Student: The binder covers a mostly helical surface of a bacterial HepT-like domain-containing protein, where nonpolar patches lie among charged side chains.

The target sequence is: MKKEPLAILLGYFTNQTEIMEKILQEVKATKPSAREKVSHLAYLLHNLYCALEDLFQEIAKTFENRIEDLSKYHRELLKRMQLDVPGIRPRVLSKESYLILDELRGFRHIFRHSYDYELAPDRVKSLKQKILTNWRYIERDLDIFIDFLQGAMKD

The starting 67-residue minibinder is: LRMLYEWGRVTEELVHNLVSEAEARRRYAELVRKYPEYAGFLNVVAEQVEAEVRGKNAMREARERLQ

Folding the sequences together gives this model.
Amino acid sequence: MKKEPLAILLGYFTNQTEIMEKILQEVKATKPSAREKVSHLAYLLHNLYCALEDLFQEIAKTFENRIEDLSKYHRELLKRMQLDVPGIRPRVLSKESYLILDELRGFRHIFRHSYDYELAPDRVKSLKQKILTNWRYIERDLDIFIDFLQGAMKD
Amino acid sequence: LRMLYEWGRVTEELVHNLVSEAEARRRYAELVRKYPEYAGFLNVVAEQVEAEVRGKNAMREARERLQ
Repeated sequence: MKKEPLAILLGYFTNQTEIMEKILQEVKATKPSAREKVSHLAYLLHNLYCALEDLFQEIAKTFENRIEDLSKYHRELLKRMQLDVPGIRPRVLSKESYLILDELRGFRHIFRHSYDYELAPDRVKSLKQKILTNWRYIERDLDIFIDFLQGAMKD
Repeated sequence: LRMLYEWGRVTEELVHNLVSEAEARRRYAELVRKYPEYAGFLNVVAEQVEAEVRGKNAMREARERLQ
């Protein structure tokens, strides 16, 4: 595989990691003590997922042109990130990471389809805690994939 | 509530390249004026979205140079 697409993707990882770290700092600092803070926290979690989804889309664009039988891999993006694609790329997400990101994906659905929907403060509080407690799995999984990219660029 | 929905619509259109950054910025500014009690955090969220869009644009341009 040519090294230029891999180098471009690795640079994008750096960009997205910086964005996600800033969002996480804001999530940690945002205590859901009032209605506007709950709204702020909800948008931060939405933006966090969007930054991850964009990263996964770029991973897919970089590697999916090499798949000989696309029908084997026709799944939603987040589910595809759990799959090893033999000879092409390892999985991006462990099961632990997938489970928490799938919750975040479902939470984002509210922003797209609910006019006048009231945010449930307890749901937002719970999701914040799950993300902060489990973000280490996402960090580990992304670090492993970065190591793969760096290794693939050798030679 | 209604603010979250309206903001999400602008963000979705921007992320999908249905509106320009300039147009999205104008619409975000209108939402900040309409919902002044949320102005502080809306500006923070808008900055995050702008950074995301810049990264996506840089990625697209880099790929175009490879062709």

Tutor: Every structure and binding outcome here is computed, not measured. Each candidate is built on and compared with the baseline, the best design so far. Mutations always refer to the binder.

Student: How does binding shift, if at all, with L4A?

Tutor: It is predicted to shift downward. In helix 1, L4 rests against target Y43, F111 and L119. Alanine yields no reliable binding arrangement, suggesting that this patch needs more nonpolar bulk.

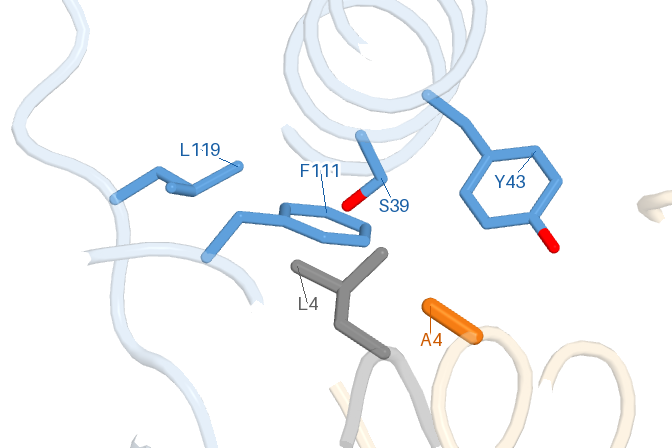
L4A with target S39, Y43, F111 and L119; close-ups show the old side chain gray, the new orange and target residues blue. In every panel, a dashed line is a polar contact in that particular model; the description keeps to bonds found in a majority of the models.

Student: Does R63V outperform the baseline?

Tutor: No, they are predicted to perform alike. In helix 3, R63 forms a salt bridge with target E58 and a hydrogen bond with T62. Valine keeps no consistent contact and the binder sits differently, so the contacts leave the tie unexplained.

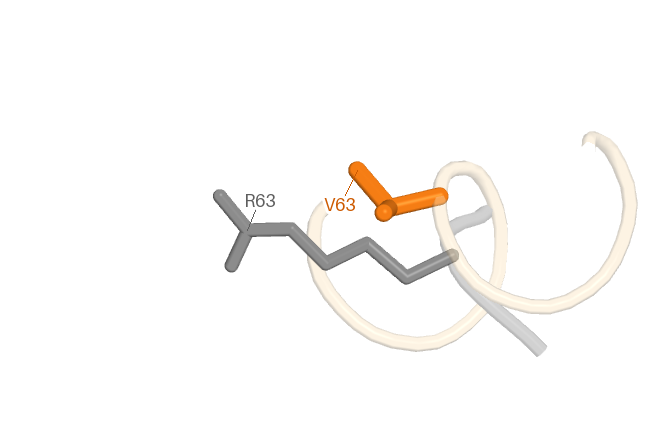
R63V, with the old binder overlaid on the new pose.

Student: What does F41P do to complex formation?

Tutor: It is predicted to leave it about the same. F41, in helix 3, touches target S39, H40 and Y43, while proline keeps only H40. The ring seems dispensable here, though proline usually strains a helix.

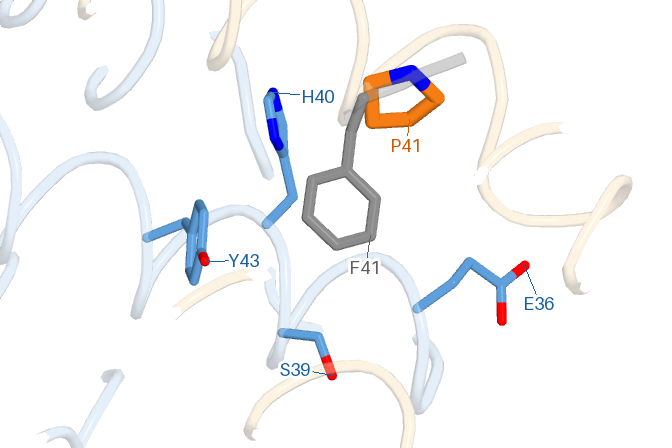
F41P with target E36, S39, H40 and Y43.

Student: How does binding shift with L42I?

Tutor: Downward, in the prediction. L42 in helix 3 only grazes target Y43, yet the variant cannot be placed with confidence. Isoleucine's branching near the backbone may disturb the binder's own packing.

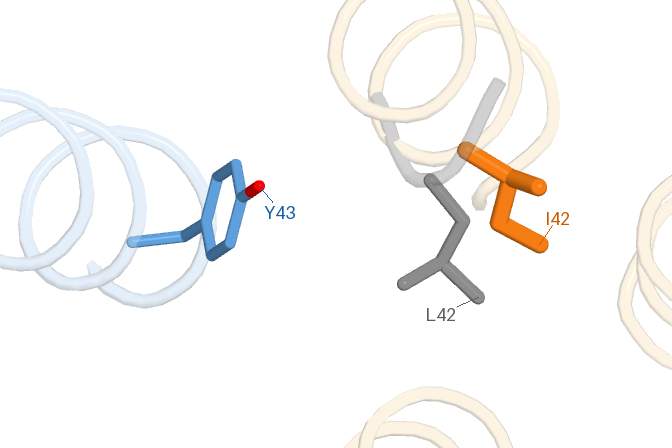
L42I with target Y43.

Student: Does L1R outperform the baseline?

Tutor: No, it is predicted to underperform. The terminal L1 brushes target D116, Y117 and E118, and with arginine the binder's placement becomes uncertain. Those acidic neighbors might seem to suit a positive charge, so the contacts offer no explanation.

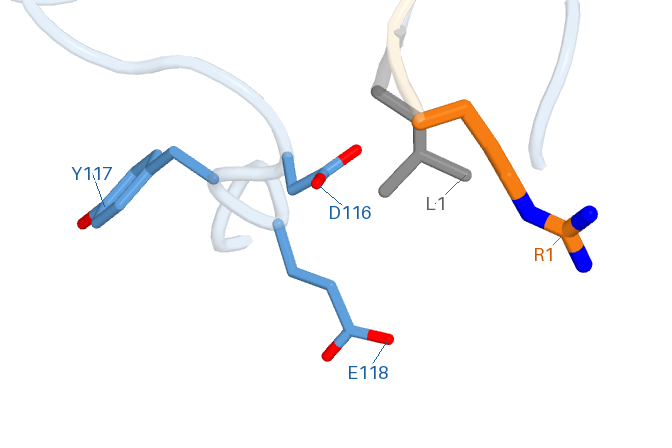
L1R overlaid on the earlier pose, with target D116, Y117 and E118.

Student: What do F41E and M59A together do to complex formation?

Tutor: It is predicted to be disfavored. F41 meets target S39, H40 and Y43, while M59, further along helix 3, covers target I8, L9, Y12 and E58. No dependable arrangement remains. Lost nonpolar packing is plausible, but neither mutation can be blamed alone.

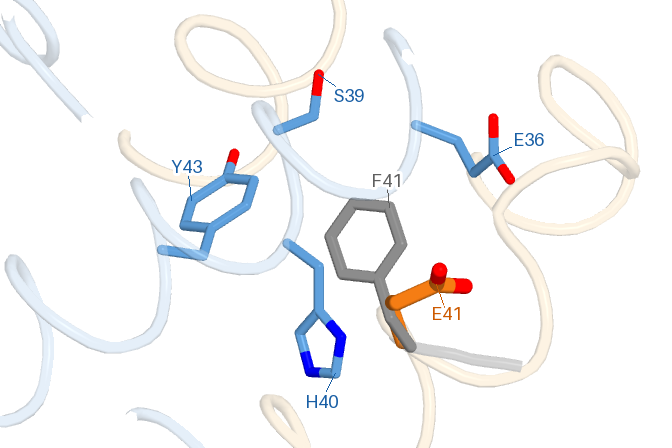
F41E overlaid on the earlier pose, with target E36, S39, H40 and Y43.

Student: Does binding shift with E52R?

Tutor: It is predicted to shift far upward, making this the baseline. In helix 3, E52 hydrogen-bonds to target Q16 but puts negative charge beside D54. Arginine forms a salt bridge with target D54, lies against I19 and C50, and hydrogen-bonds to N47. Turning repulsion into attraction probably drives the gain. Binder K56 also switches its salt bridge from target D54 to E58.

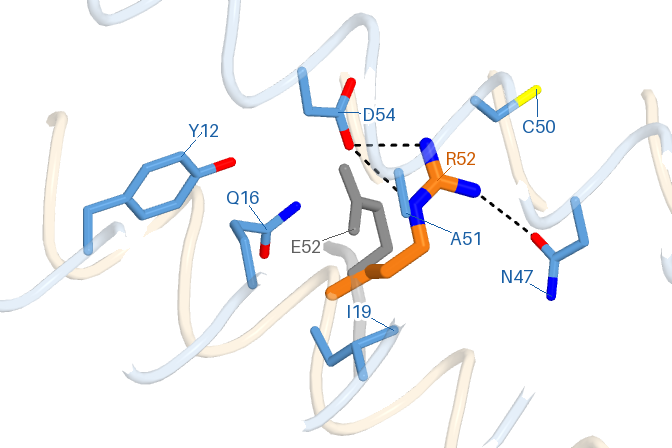
E52R with target Q16, I19, N47, C50 and D54.

Student: Does K56S outperform this baseline?

Tutor: No, it is expected to underperform. K56 in helix 3 pairs with target E58, despite the like charge of target K61 nearby. Serine hardly reaches target Y12, D54 and E58, so losing the salt bridge may matter in this particular design.

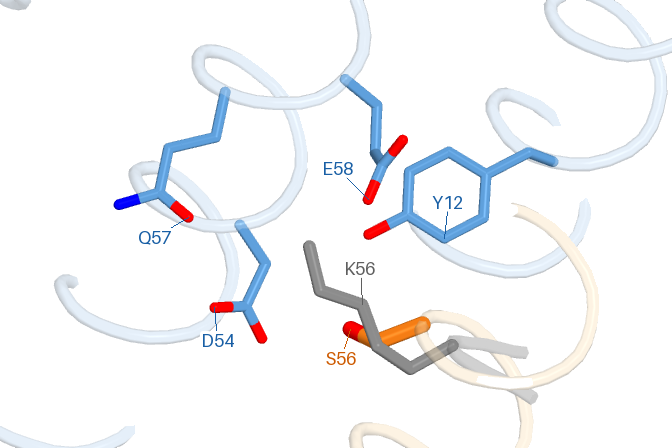
K56S with target Y12, D54, Q57 and E58.

Student: What is the outcome of Y38H for complex formation?

Tutor: It is predicted to be essentially unaffected, so the baseline stays. The loop residue Y38 leans on target H40. Histidine adds a hydrogen bond there and touches target E36, but binder R52 loses its bond to target N47, perhaps offsetting that.

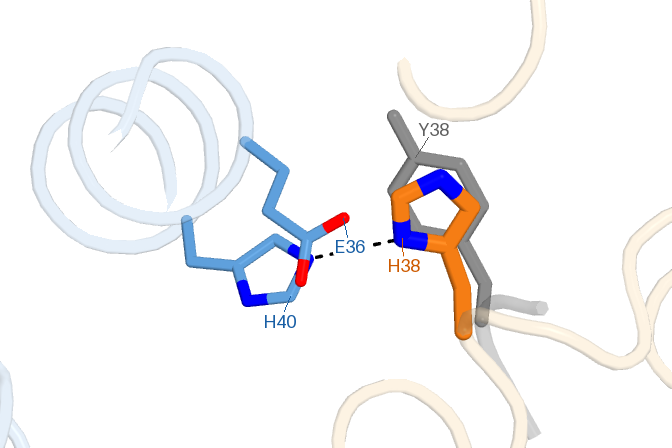
Y38H with target E36 and H40.

Student: How does binding shift with G8H and Y38H together?

Tutor: Predicted binding shifts upward, and both are carried forward. G8 in helix 1 scarcely meets target Y43, whereas histidine hydrogen-bonds to it and packs against it and target F111. Binder H38 again bonds to target H40. Since Y38H alone is neutral, G8H probably supplies the gain by filling space beside the aromatic rings.

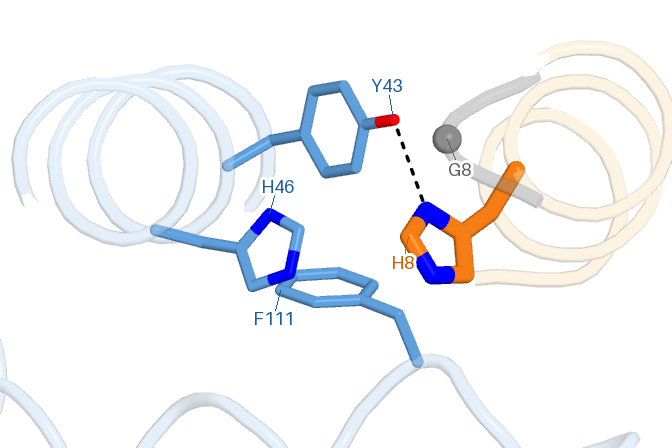
G8H with target Y43, H46 and F111.

Student: Does the candidate with F41L and R52N outperform the baseline?

Tutor: No, it is predicted to underperform by a wide margin. Leucine keeps target H40 and L44 but loses Y43, as does binder H8. Asparagine hydrogen-bonds to target Q16 and D54, giving up arginine's salt bridge and its packing against target I19, C50 and A51. The lost charge is a reasonable suspect, but these mutations are not separated.

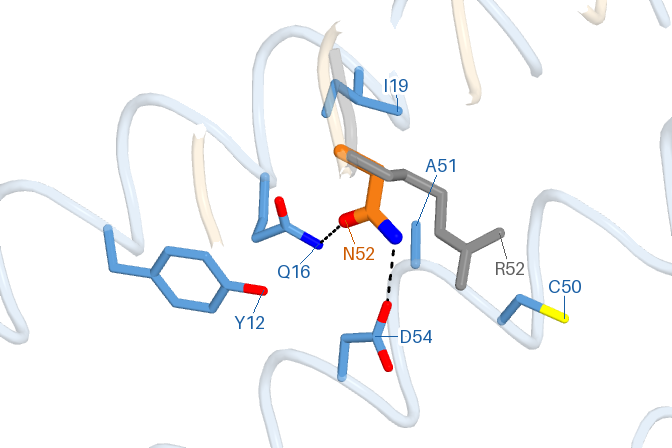
R52N with target Q16, I19, C50, A51 and D54.

Student: How does L1S affect complex formation?

Tutor: It is predicted to be favored, and L1S joins the baseline. Leucine at this stage touches target L119, while serine skims the target loop from H113 to D116. A small polar residue may suit this edge, although binder K56 also trades target D54 for Q57 and E58.

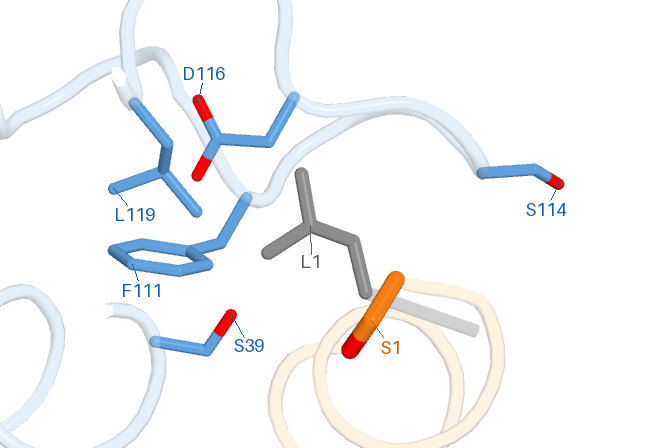
L1S with target S114, D116 and L119.

Student: Is there a shift in binding with V45S?

Tutor: A downward one is predicted. V45 in helix 3 lightly touches target Y43, L44 and N47, and serine grazes only Y43 and N47. Binder K56 also swaps its salt bridge from target E58 to D54. A hydroxyl may be poorly suited to this largely nonpolar spot.

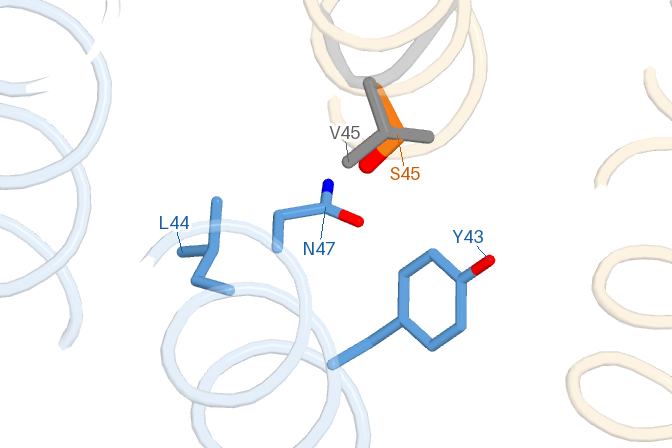
V45S with target Y43, L44 and N47.

Student: Does W7L outperform the baseline?

Tutor: Yes, it is predicted to, and it becomes the baseline. Both side chains rest on target Y43 from helix 1. With leucine, binder H8 gains contact with target H46, while binder F41 loses target L44. The smaller residue may let its neighbor settle more closely.

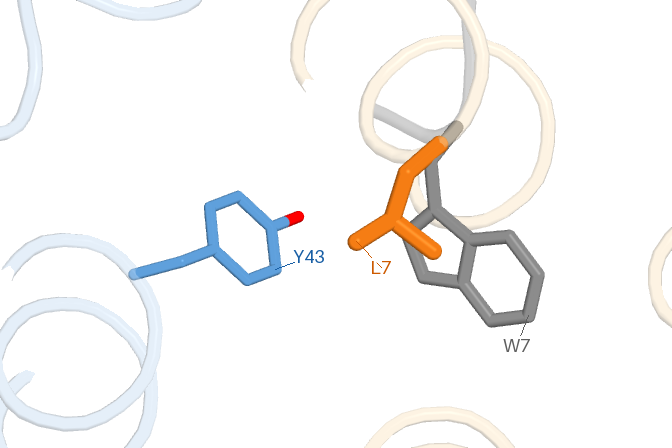
W7L with target Y43.

Student: What does Q48L mean for complex formation?

Tutor: Little change is predicted, so glutamine stays. Q48 in helix 3 touches target I23 and hydrogen-bonds to N47. Leucine lies against target K22 and I23, possibly making up for the lost bond through packing.

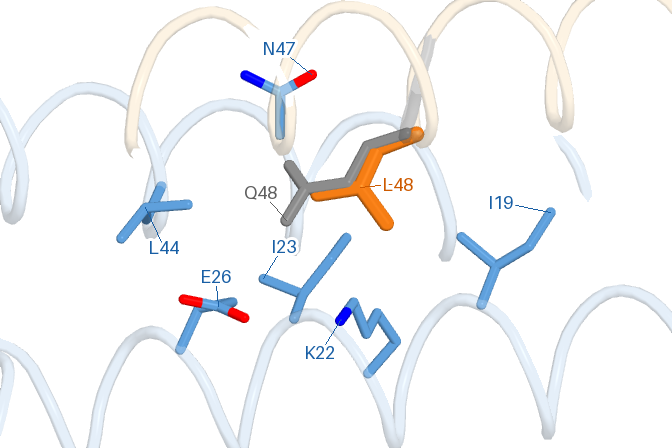
Q48L with target K22, I23 and N47.

Student: How does binding shift, if at all, with K56A?

Tutor: No real shift is predicted, and lysine stays. K56 touches target D54, bonds to Q57 and pairs with E58, whereas alanine only brushes target Y12 and E58. Given K56S, the salt bridge cannot be the whole story. Alanine favors helices more than serine does, and the baseline also differs now.

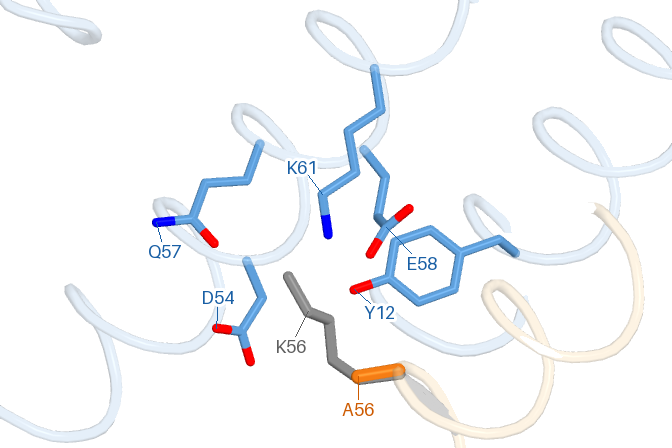
K56A with target Y12, D54, Q57, E58 and K61.

Student: Does L4M outperform the baseline?

Tutor: No, their predicted binding is alike, so leucine stays. L4 contacts target S39, Y43 and F111, and methionine keeps S39 and Y43. Unlike alanine, it seems bulky enough for the patch.

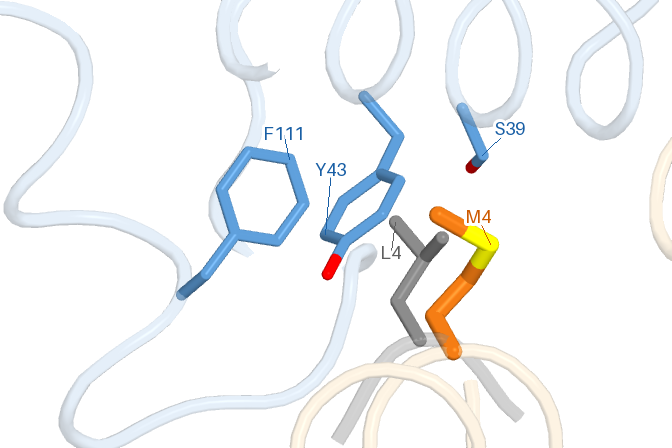
L4M with target S39, Y43 and F111.

Student: Which candidate is best overall?

Tutor: The one carrying L1S, W7L, G8H, Y38H and E52R. It is predicted to bind far better than the start, with a confidently modeled interface.

Its sequence is: SRMLYELHRVTEELVHNLVSEAEARRRYAELVRKYPEHAGFLNVVAEQVEARVRGKNAMREARERLQ

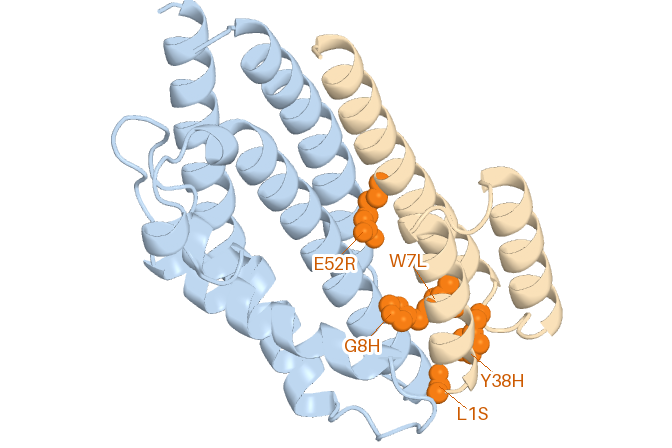
The final complex, with the target pale blue, the binder pale orange and side chains that differ from the start as orange spheres.

Student: What does this target want from a binder?

Tutor: The predictions most strongly favor a long, positive side chain at binder position 52, facing target D54. Around target Y43 and F111, they favor leucine or methionine at binder position 4, leucine over tryptophan at 7, histidine at 8 and valine over serine at 45. Serine suits position 1. Binder M59, A62 and L66 cover the patch around target I8, though their individual worth is untested, and positions 38, 41, 48, 56 and 63 each tolerate at least one replacement.

The predictions argue against negative charge beside target D54 and, in the binder, against alanine at 4, arginine at 1, isoleucine at 42 and serine at 56. They also disfavor pairing F41E with M59A, and especially F41L with R52N.